# Review of a minibinder against LpqN

The target is lipoprotein LpqN from Mycobacteroides abscessus: MVSKSVKPYQLALSWELPTGWVPLVPEEVSEPGASVVLAKADTLDDPFTTNITVAEQIIAGSANAVDLQDFADQYTRHLANKVEDFSIIRAGLISDTAPVQFGQEFQFRLEVGLSKVDVQQSRIILMFPIAETESSEPGSQSLGTADNQRSYLVELTLSAAAPDYEAAKQGFADFVNSAIKSL

The starting binder, 93 residues long: MTKEEAKKIFEEVKDEIEEEMDKYLEERYDEFKEKGEPYLLDEDEPILAFEIFNMLYDVDDELLPVQVWFYLDKDGEPKYKLSHFTIYESLLN

Structure prediction before any mutation:
């Protein structure tokens, strides 16, 4: 039997859901790696539902722009190998201090059933250190040190059929900004 | 940690989280009352959550993610539910 130490939460991250978006259960919509899935309500019956997904993971090491860019590049390569007519609209580092922030925007074509859909995708990737406590105790800095440092990686992805993309961008921006403000 | 161990830890922490969320909701009652649309029609409809709150607990140097959805019930009263969180698998790689 292993003794456990349970502490109050070290990170609280929140999103305000934009008007017109509803949360879905990730497993029920084939998004098992996501912690949050939102659908734009007026597209629920469309061939391609406009959606936002959030994926979250713990990474060993410090939050830094080089590692974040490497994660972003890795995603880009994987996506390019899985879809048709892939192109990068834009990509770049938005902030090199915590939360380190990288943005990507893509267009590509997907097969949906027997049809093909032109998709546009916007991604914001955040990386920041995990803190147990900000201060108060001797050794409270140990979780933020290079020896045992961990970081949180959050990937926020908007996907929409091309005709629907512009209408969805403001809701996505609001959703992303709410997460950044909660940090 | 195993799936069964994670489930046990979640249930041990759940009561503490509910106490914190009851207090949080009470403190923000008026704000929440104005944020969302009521979950209107019947229990089978999607929850119209207006806010999602993620928390990480430190359990023996493992981080356990816990998620809370805030919404208005069909009477317009602020409520929350704990989401179906599972173990955050990226820590195992």
């Amino acid at each position: 039997m292993v003794s456990k130490s349970v502490k109050p939460y070290q990170l609280a991250l929140s999103w305000e859901l934009p008007t017109g978006w509803v949360p879905l259960v990730p497993e029920e919509v084939s998004e098992p790696g996501a912690s949050v899935v939102l659908a734009k309500a007026d597209t629920l019956d469309d061939p391609f539902t406009t959606n936002i997904t959030v994926a979250e993971q713990i990474i060993a090491g410090s939050a830094n722009a080089v590692d974040l860019q490497d994660f972003a590049d890795q995603y880009t390569r994987h996506l390019a190998n899985k879809v048709e007519d892939f192109s990068i609209i834009r990509a770049g580092l938005i902030s090199d201090t915590a939360p380190v922030q990288f943005g990507q925007e893509f267009q590509f074509r997907l097969e949906v059933g027997l049809s093909k859909v032109d998709v546009q995708q916007s991604r914001i990737i955040l990386m920041f250190p995990i803190a147990e406590t900000e201060s108060s105790e001797p050794g409270s800095q140990s979780l933020g040190t290079a020896d045992n440092q961990r970081s949180y990686l959050v990937e926020l992805t908007l996907s929409a059929a091309a005709p629907d993309y512009e209408a969805a961008k403001q809701g996505f921006a609001d959703f992303v900004n709410s997460a950044i403000k909660s940090l | 940690m195993t799936k069964e161990e994670a489930k046990k830890i979640f249930e041990e922490v759940k009561d503490e989280i509910e106490e914190e969320m009851d207090k949080y909701l009470e403190e923000r009652y008026d704000e929440f009352k104005e944020k969302g649309e009521p979950y209107l029609l019947d229990e089978d409809e999607p929850i119209l959550a207006f806010e999602i709150f993620n928390m990480l607990y430190d359990v023996d140097d493992e981080l356990l993610p816990v998620q809370v959805w805030f919404y208005l019930d069909k009477d317009g009263e602020p409520k929350y539910k704990l989401s179906h969180f599972t173990i955050y698998e990226s820590l195992l790689n």

The site centers on an exposed strand of the target and the loop leading into it. The binder's first strand runs alongside, and its residues from F50 to D60 make backbone hydrogen bonds with the target between L17 and S5. Other binder side chains reach target P23, S35, Q57 and I58.

All structures and changes in binding described here come from a computer model's assessment of predicted interfaces, not from measurement. Each variant mutates the template, the best design so far.

## L63Q

With L63Q, the target is predicted to be bound less well than by the template. The leucine, on the binder's second strand, rests against target I58. Glutamine gives up that contact and hydrogen-bonds to target R150, probably a poor exchange for nonpolar packing.

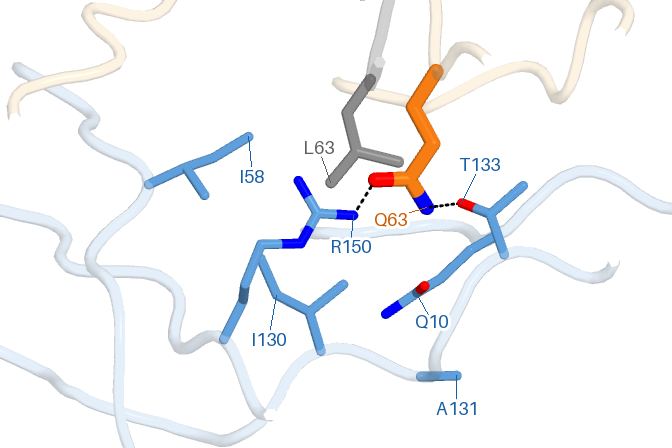
L63Q near target I58 and R150, with the old side chain gray, the new one orange and target residues blue. Throughout, dashed lines are the polar contacts of just the one model drawn; the discussion ignores those that don't recur across predictions.

## Y57L

Computationally, the Y57L variant compares unfavorably with the template. On the binder's first strand, tyrosine covers target P8 and Y9, whereas leucine reaches only Y9. Binder D60 also loses its backbone pairing with target S5. A broad ring may help seat this end of the strand.

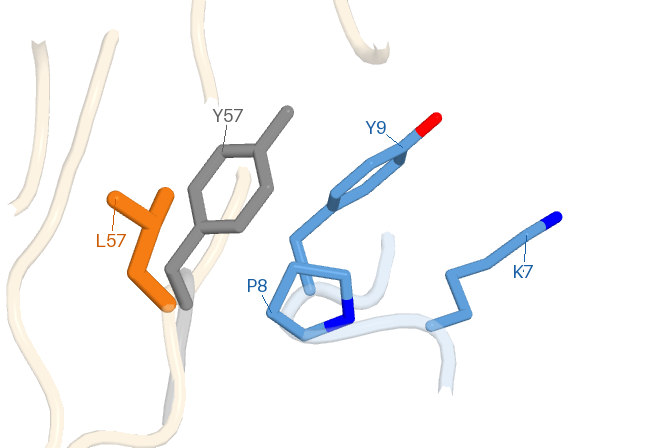
Y57L beside target K7, P8 and Y9.

## I47T

The predicted hold of I47T is about as firm as the template's. This binder loop residue only grazes target P23 as isoleucine, and V22 and P23 as threonine. So little contact probably leaves little to gain or lose. The mutation is not kept.

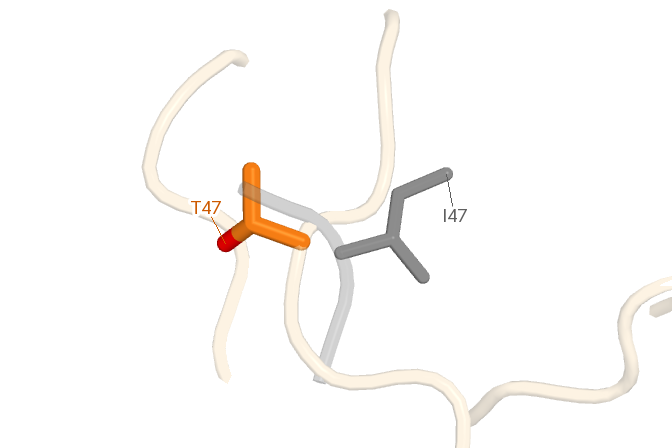
I47T, with no target residue close enough to be drawn.

## K35R

K35R is expected to weaken binding. From the binder's second helix, both lysine and arginine form a salt bridge with target E16, and arginine also lies against it. Contacts shuffle along the binder's first strand, but none clearly explains the decline.

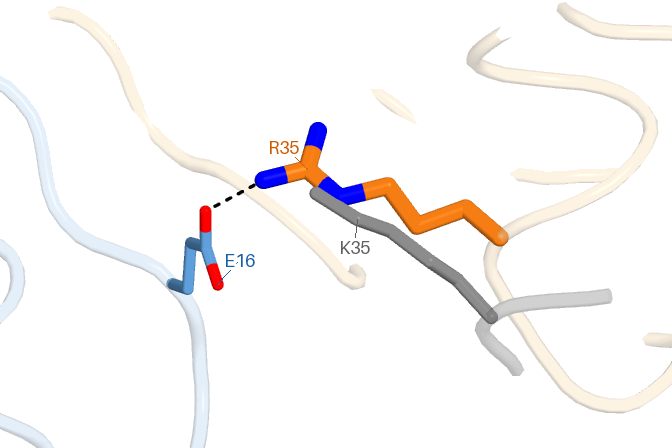
K35R beside target E16.

## L56P

In the model, L56P binds less favorably than the template. This first-strand leucine pairs its backbone with target Q10 and L11 and nestles against L11 and Y152. Proline keeps the Y152 contact, but its backbone bonds to target Y9 instead, and the binder settles differently. Proline lacks an amide hydrogen, which probably disrupts the original pairing.

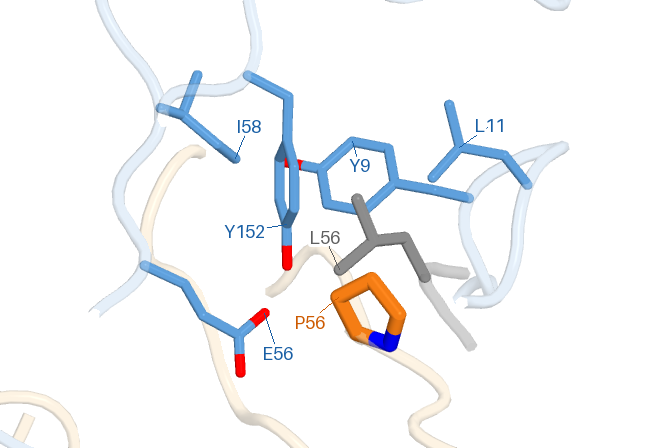
L56P among target Y9, L11 and Y152.

## L56R

L56R has a looser predicted hold than the template. Arginine preserves the backbone pairing and the contact with target L11, adds a salt bridge to target E56, and hydrogen-bonds to target Y152 where leucine leans on it. These polar bonds apparently do not repay the cost of putting a charge on a largely nonpolar patch.

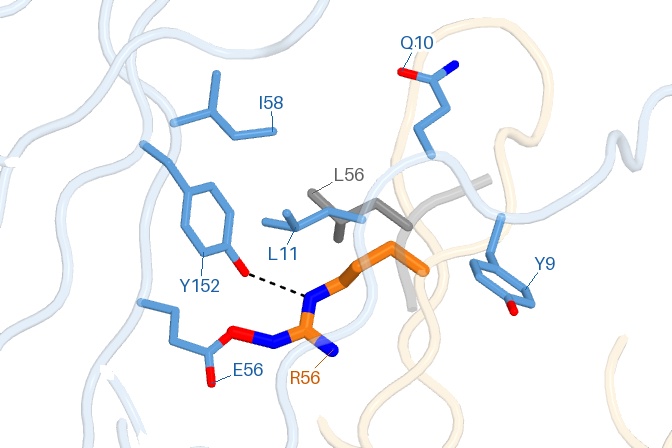
L56R among target L11, E56 and Y152.

## F85P

Following F85P, the target is expected to be bound more weakly. The phenylalanine extends from a binder loop onto target S35. Proline makes no lasting contact, and the binder moves on the target. Both the missing ring and a more constrained loop could contribute.

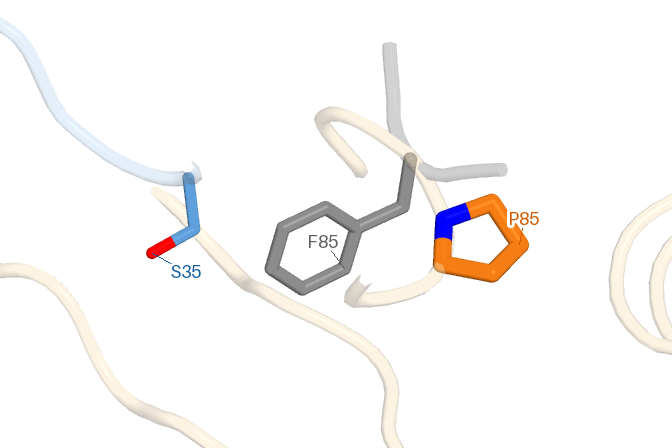
F85P near target S35.

## D61V

Computationally, D61V fares far worse than the template, and the model can no longer place the binder reliably. The aspartate has no stable target contact, so contacts do not explain this. It lies in the loop after the binder's first strand, where aspartate may support a turn that branched valine resists.

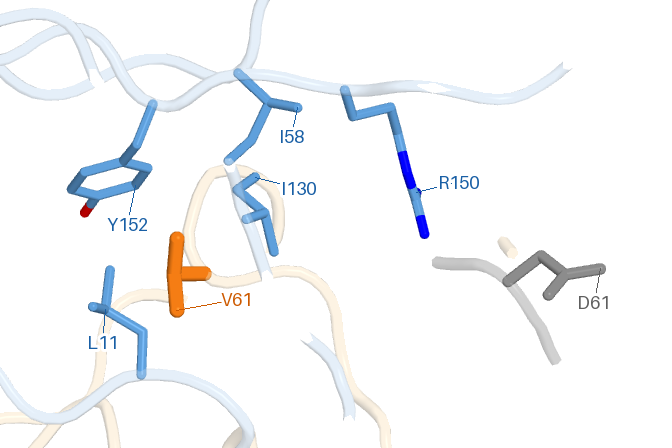
D61V laid onto the template's pose, near target L11, I58, R150 and Y152.

## F53M

Judged against the template, F53M has a firmer predicted hold. Both side chains sit on the binder's first strand against target S14. The new contacts are elsewhere: binder E20 meets target Y9, binder F85 meets target E56, and binder S90 hydrogen-bonds to target Q57. Flexible methionine may let the surfaces settle together more easily. This variant becomes the template.

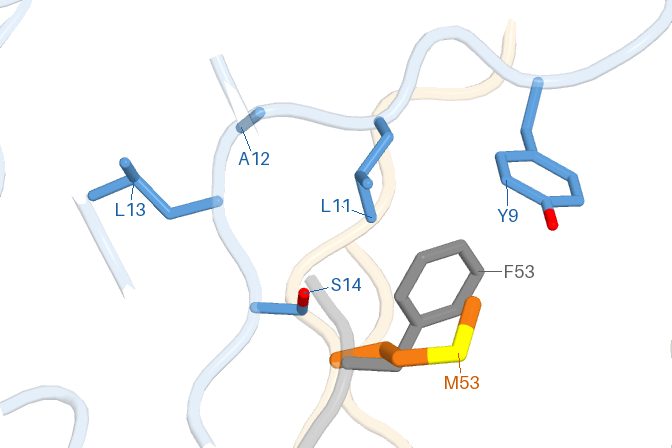
F53M alongside target A12, L13 and S14.

## Y57F

Y57F is predicted to bind less well than the template, which now carries M53. Tyrosine rests on target Y9, while phenylalanine only brushes V6, K7 and Y9. Binder E20 loses target Y9, and binder D58 loses a salt bridge to target K7. Together with Y57L, this suggests that a ring alone is insufficient, although no hydrogen bond from the hydroxyl to the target accounts for the difference.

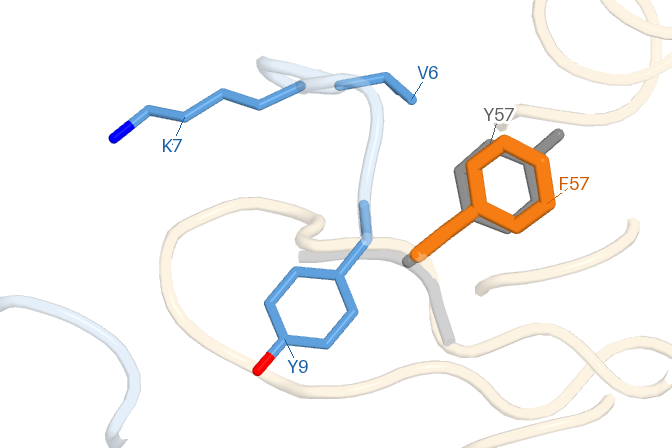
Y57F beside target V6, K7 and Y9.

## A49P

The modelled binding of A49P compares favorably with the template's. Just before the binder's first strand, alanine skims target L17 and P23, whereas proline sits against P23. Binder Y39 gains hydrogen bonds to the backbone of target G20 and W21, and binder L41 reaches target V22. Proline may hold the loop in a shape that suits this surface. Some contacts go, including the salt bridge from binder K35 to target E16, but A49P joins F53M in the template.

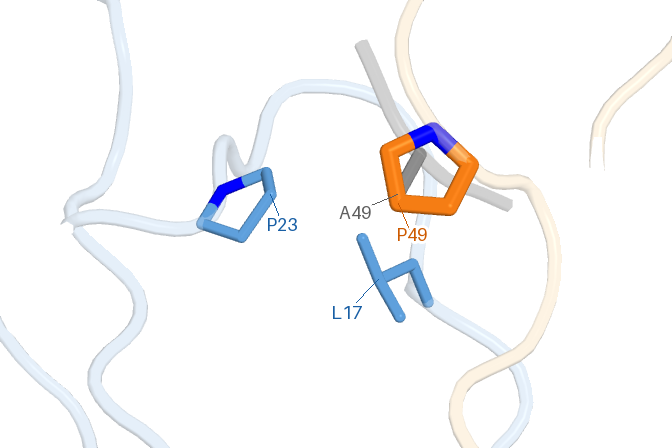
A49P beside target L17 and P23.

## L56F

The predicted hold of L56F is looser than the template's. Phenylalanine retains the backbone pairing and the contacts with target L11 and Y152, and also reaches target I58. The contacts therefore do not explain the loss, though the rigid ring may fit less comfortably than leucine.

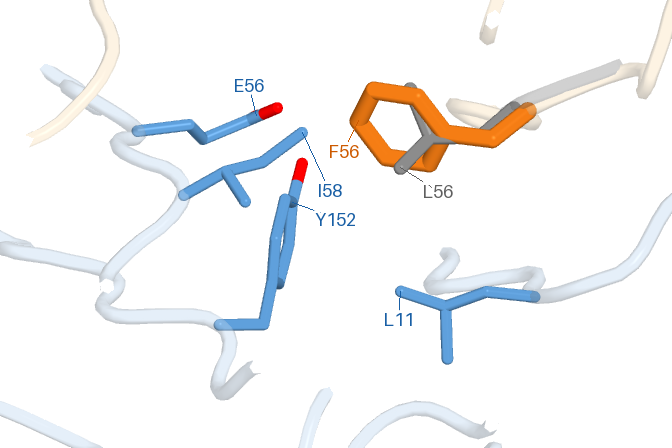
L56F among target L11, I58 and Y152.

## D60E

With D60E, weaker binding is expected. Both acids, in the loop after the binder's first strand, form a salt bridge with target K4. Only aspartate also bonds to the target S5 backbone, through both its own backbone and its side chain. The extra methylene probably spoils that geometry. Farther off, binder Y39 loses its hydrogen bonds to the target.

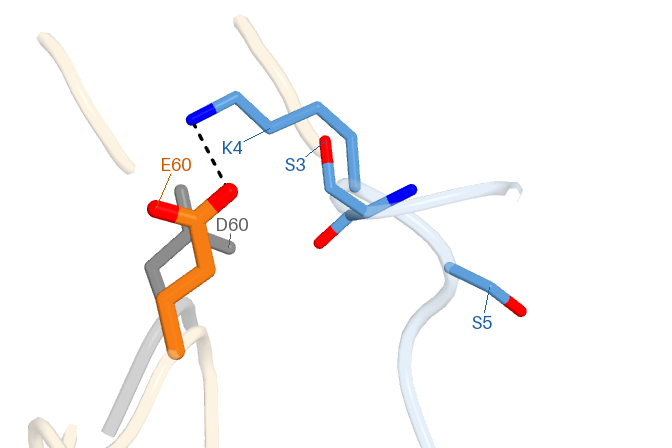
D60E beside target K4 and S5.

## P49E

Computationally, P49E binds less favorably than the template. Glutamate still touches target P23, but binder Y39 lets go of target G20 and W21, and binder L41 leaves target A41. As with the original alanine, contact alone seems unable to replace proline's restraint on the loop. The Y39 bonds also vanish with D60E, however, so their loss is not specific to this position.

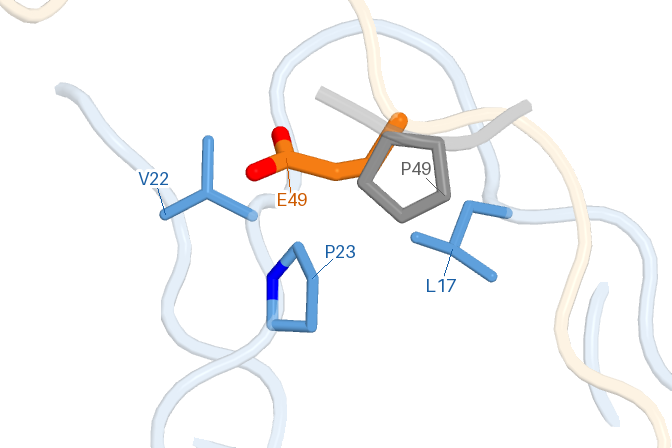
P49E beside target L17, V22 and P23.

## F85M

F85M loosens the predicted hold on the target. Methionine makes only glancing contact with target S35 and E56, where phenylalanine lies against S35. Binder L63 and I87 gain contacts, while Y39 and L41 lose some. Since proline also falls short here, this loop position seems to benefit from a broad aromatic face.

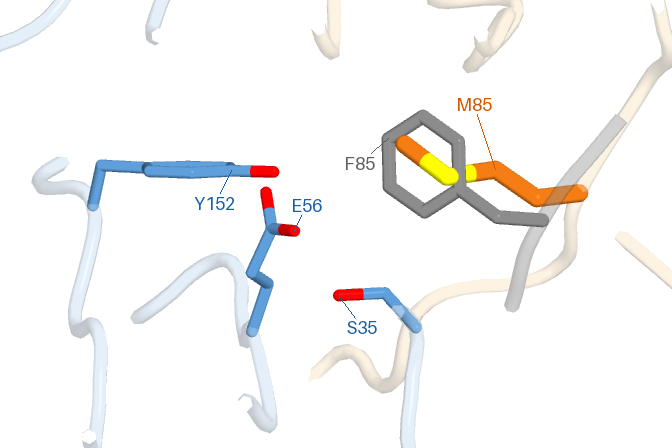
F85M near target S35, E56 and Y152.

## L56T

Following L56T, the target is predicted to be bound less well than by the template. Threonine keeps the backbone bond to target Q10 and both touches and hydrogen-bonds to target Y152, but loses backbone and side-chain contact with target L11. Given the proline, arginine and phenylalanine results, the position appears to select for leucine's particular size and shape as well as its nonpolar character.

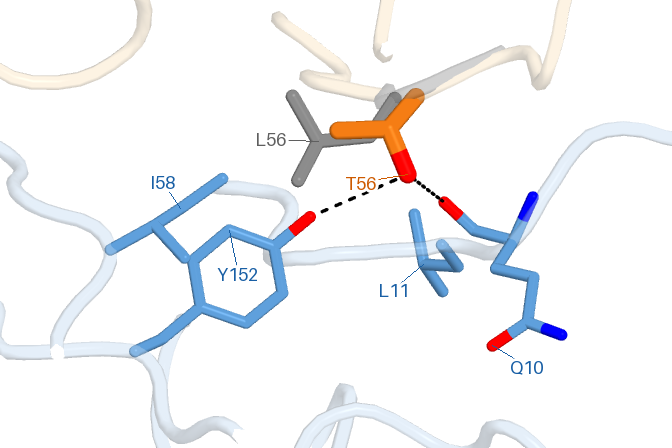
L56T among target Q10, L11 and Y152.

## The resulting design

The best design carries F53M and A49P: MTKEEAKKIFEEVKDEIEEEMDKYLEERYDEFKEKGEPYLLDEDEPILPFEIMNMLYDVDDELLPVQVWFYLDKDGEPKYKLSHFTIYESLLN

It is predicted to bind far better than the starting binder, and its interface is modelled with confidence.

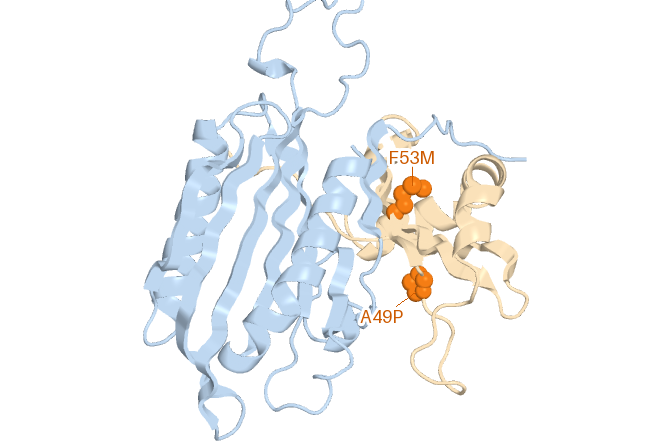
The final complex, with the target pale blue, the binder pale orange and the side chains at binder positions 49 and 53 as orange spheres.

## What the predictions favor

The predictions favor a binder strand paired with the target from S5 to L17, with its backbone hydrogen bonds intact. Along it, they prefer flexible methionine at binder position 53 against target A12 and S14, leucine at 56 against target L11 and Y152, and tyrosine at 57 against target P8 and Y9. Binder I52 and N54 also contribute contacts, but remain unvaried.

In the flanking binder loops, the favored residues are proline at 49 against target P23, short acidic aspartate at 60 for target K4 and S5, and phenylalanine at 85 over target S35. Aspartate at binder 61 is worth preserving despite its lack of steady contact, as valine there causes the largest predicted loss. Leucine is preferred to glutamine at binder 63, and lysine to arginine at 35, while 47 tolerates threonine.

The predictions argue against proline within the paired strand at 56, against smaller or nonaromatic replacements at 57 and 85, and against trading nonpolar packing for polar bonds around target L11, I58 and Y152.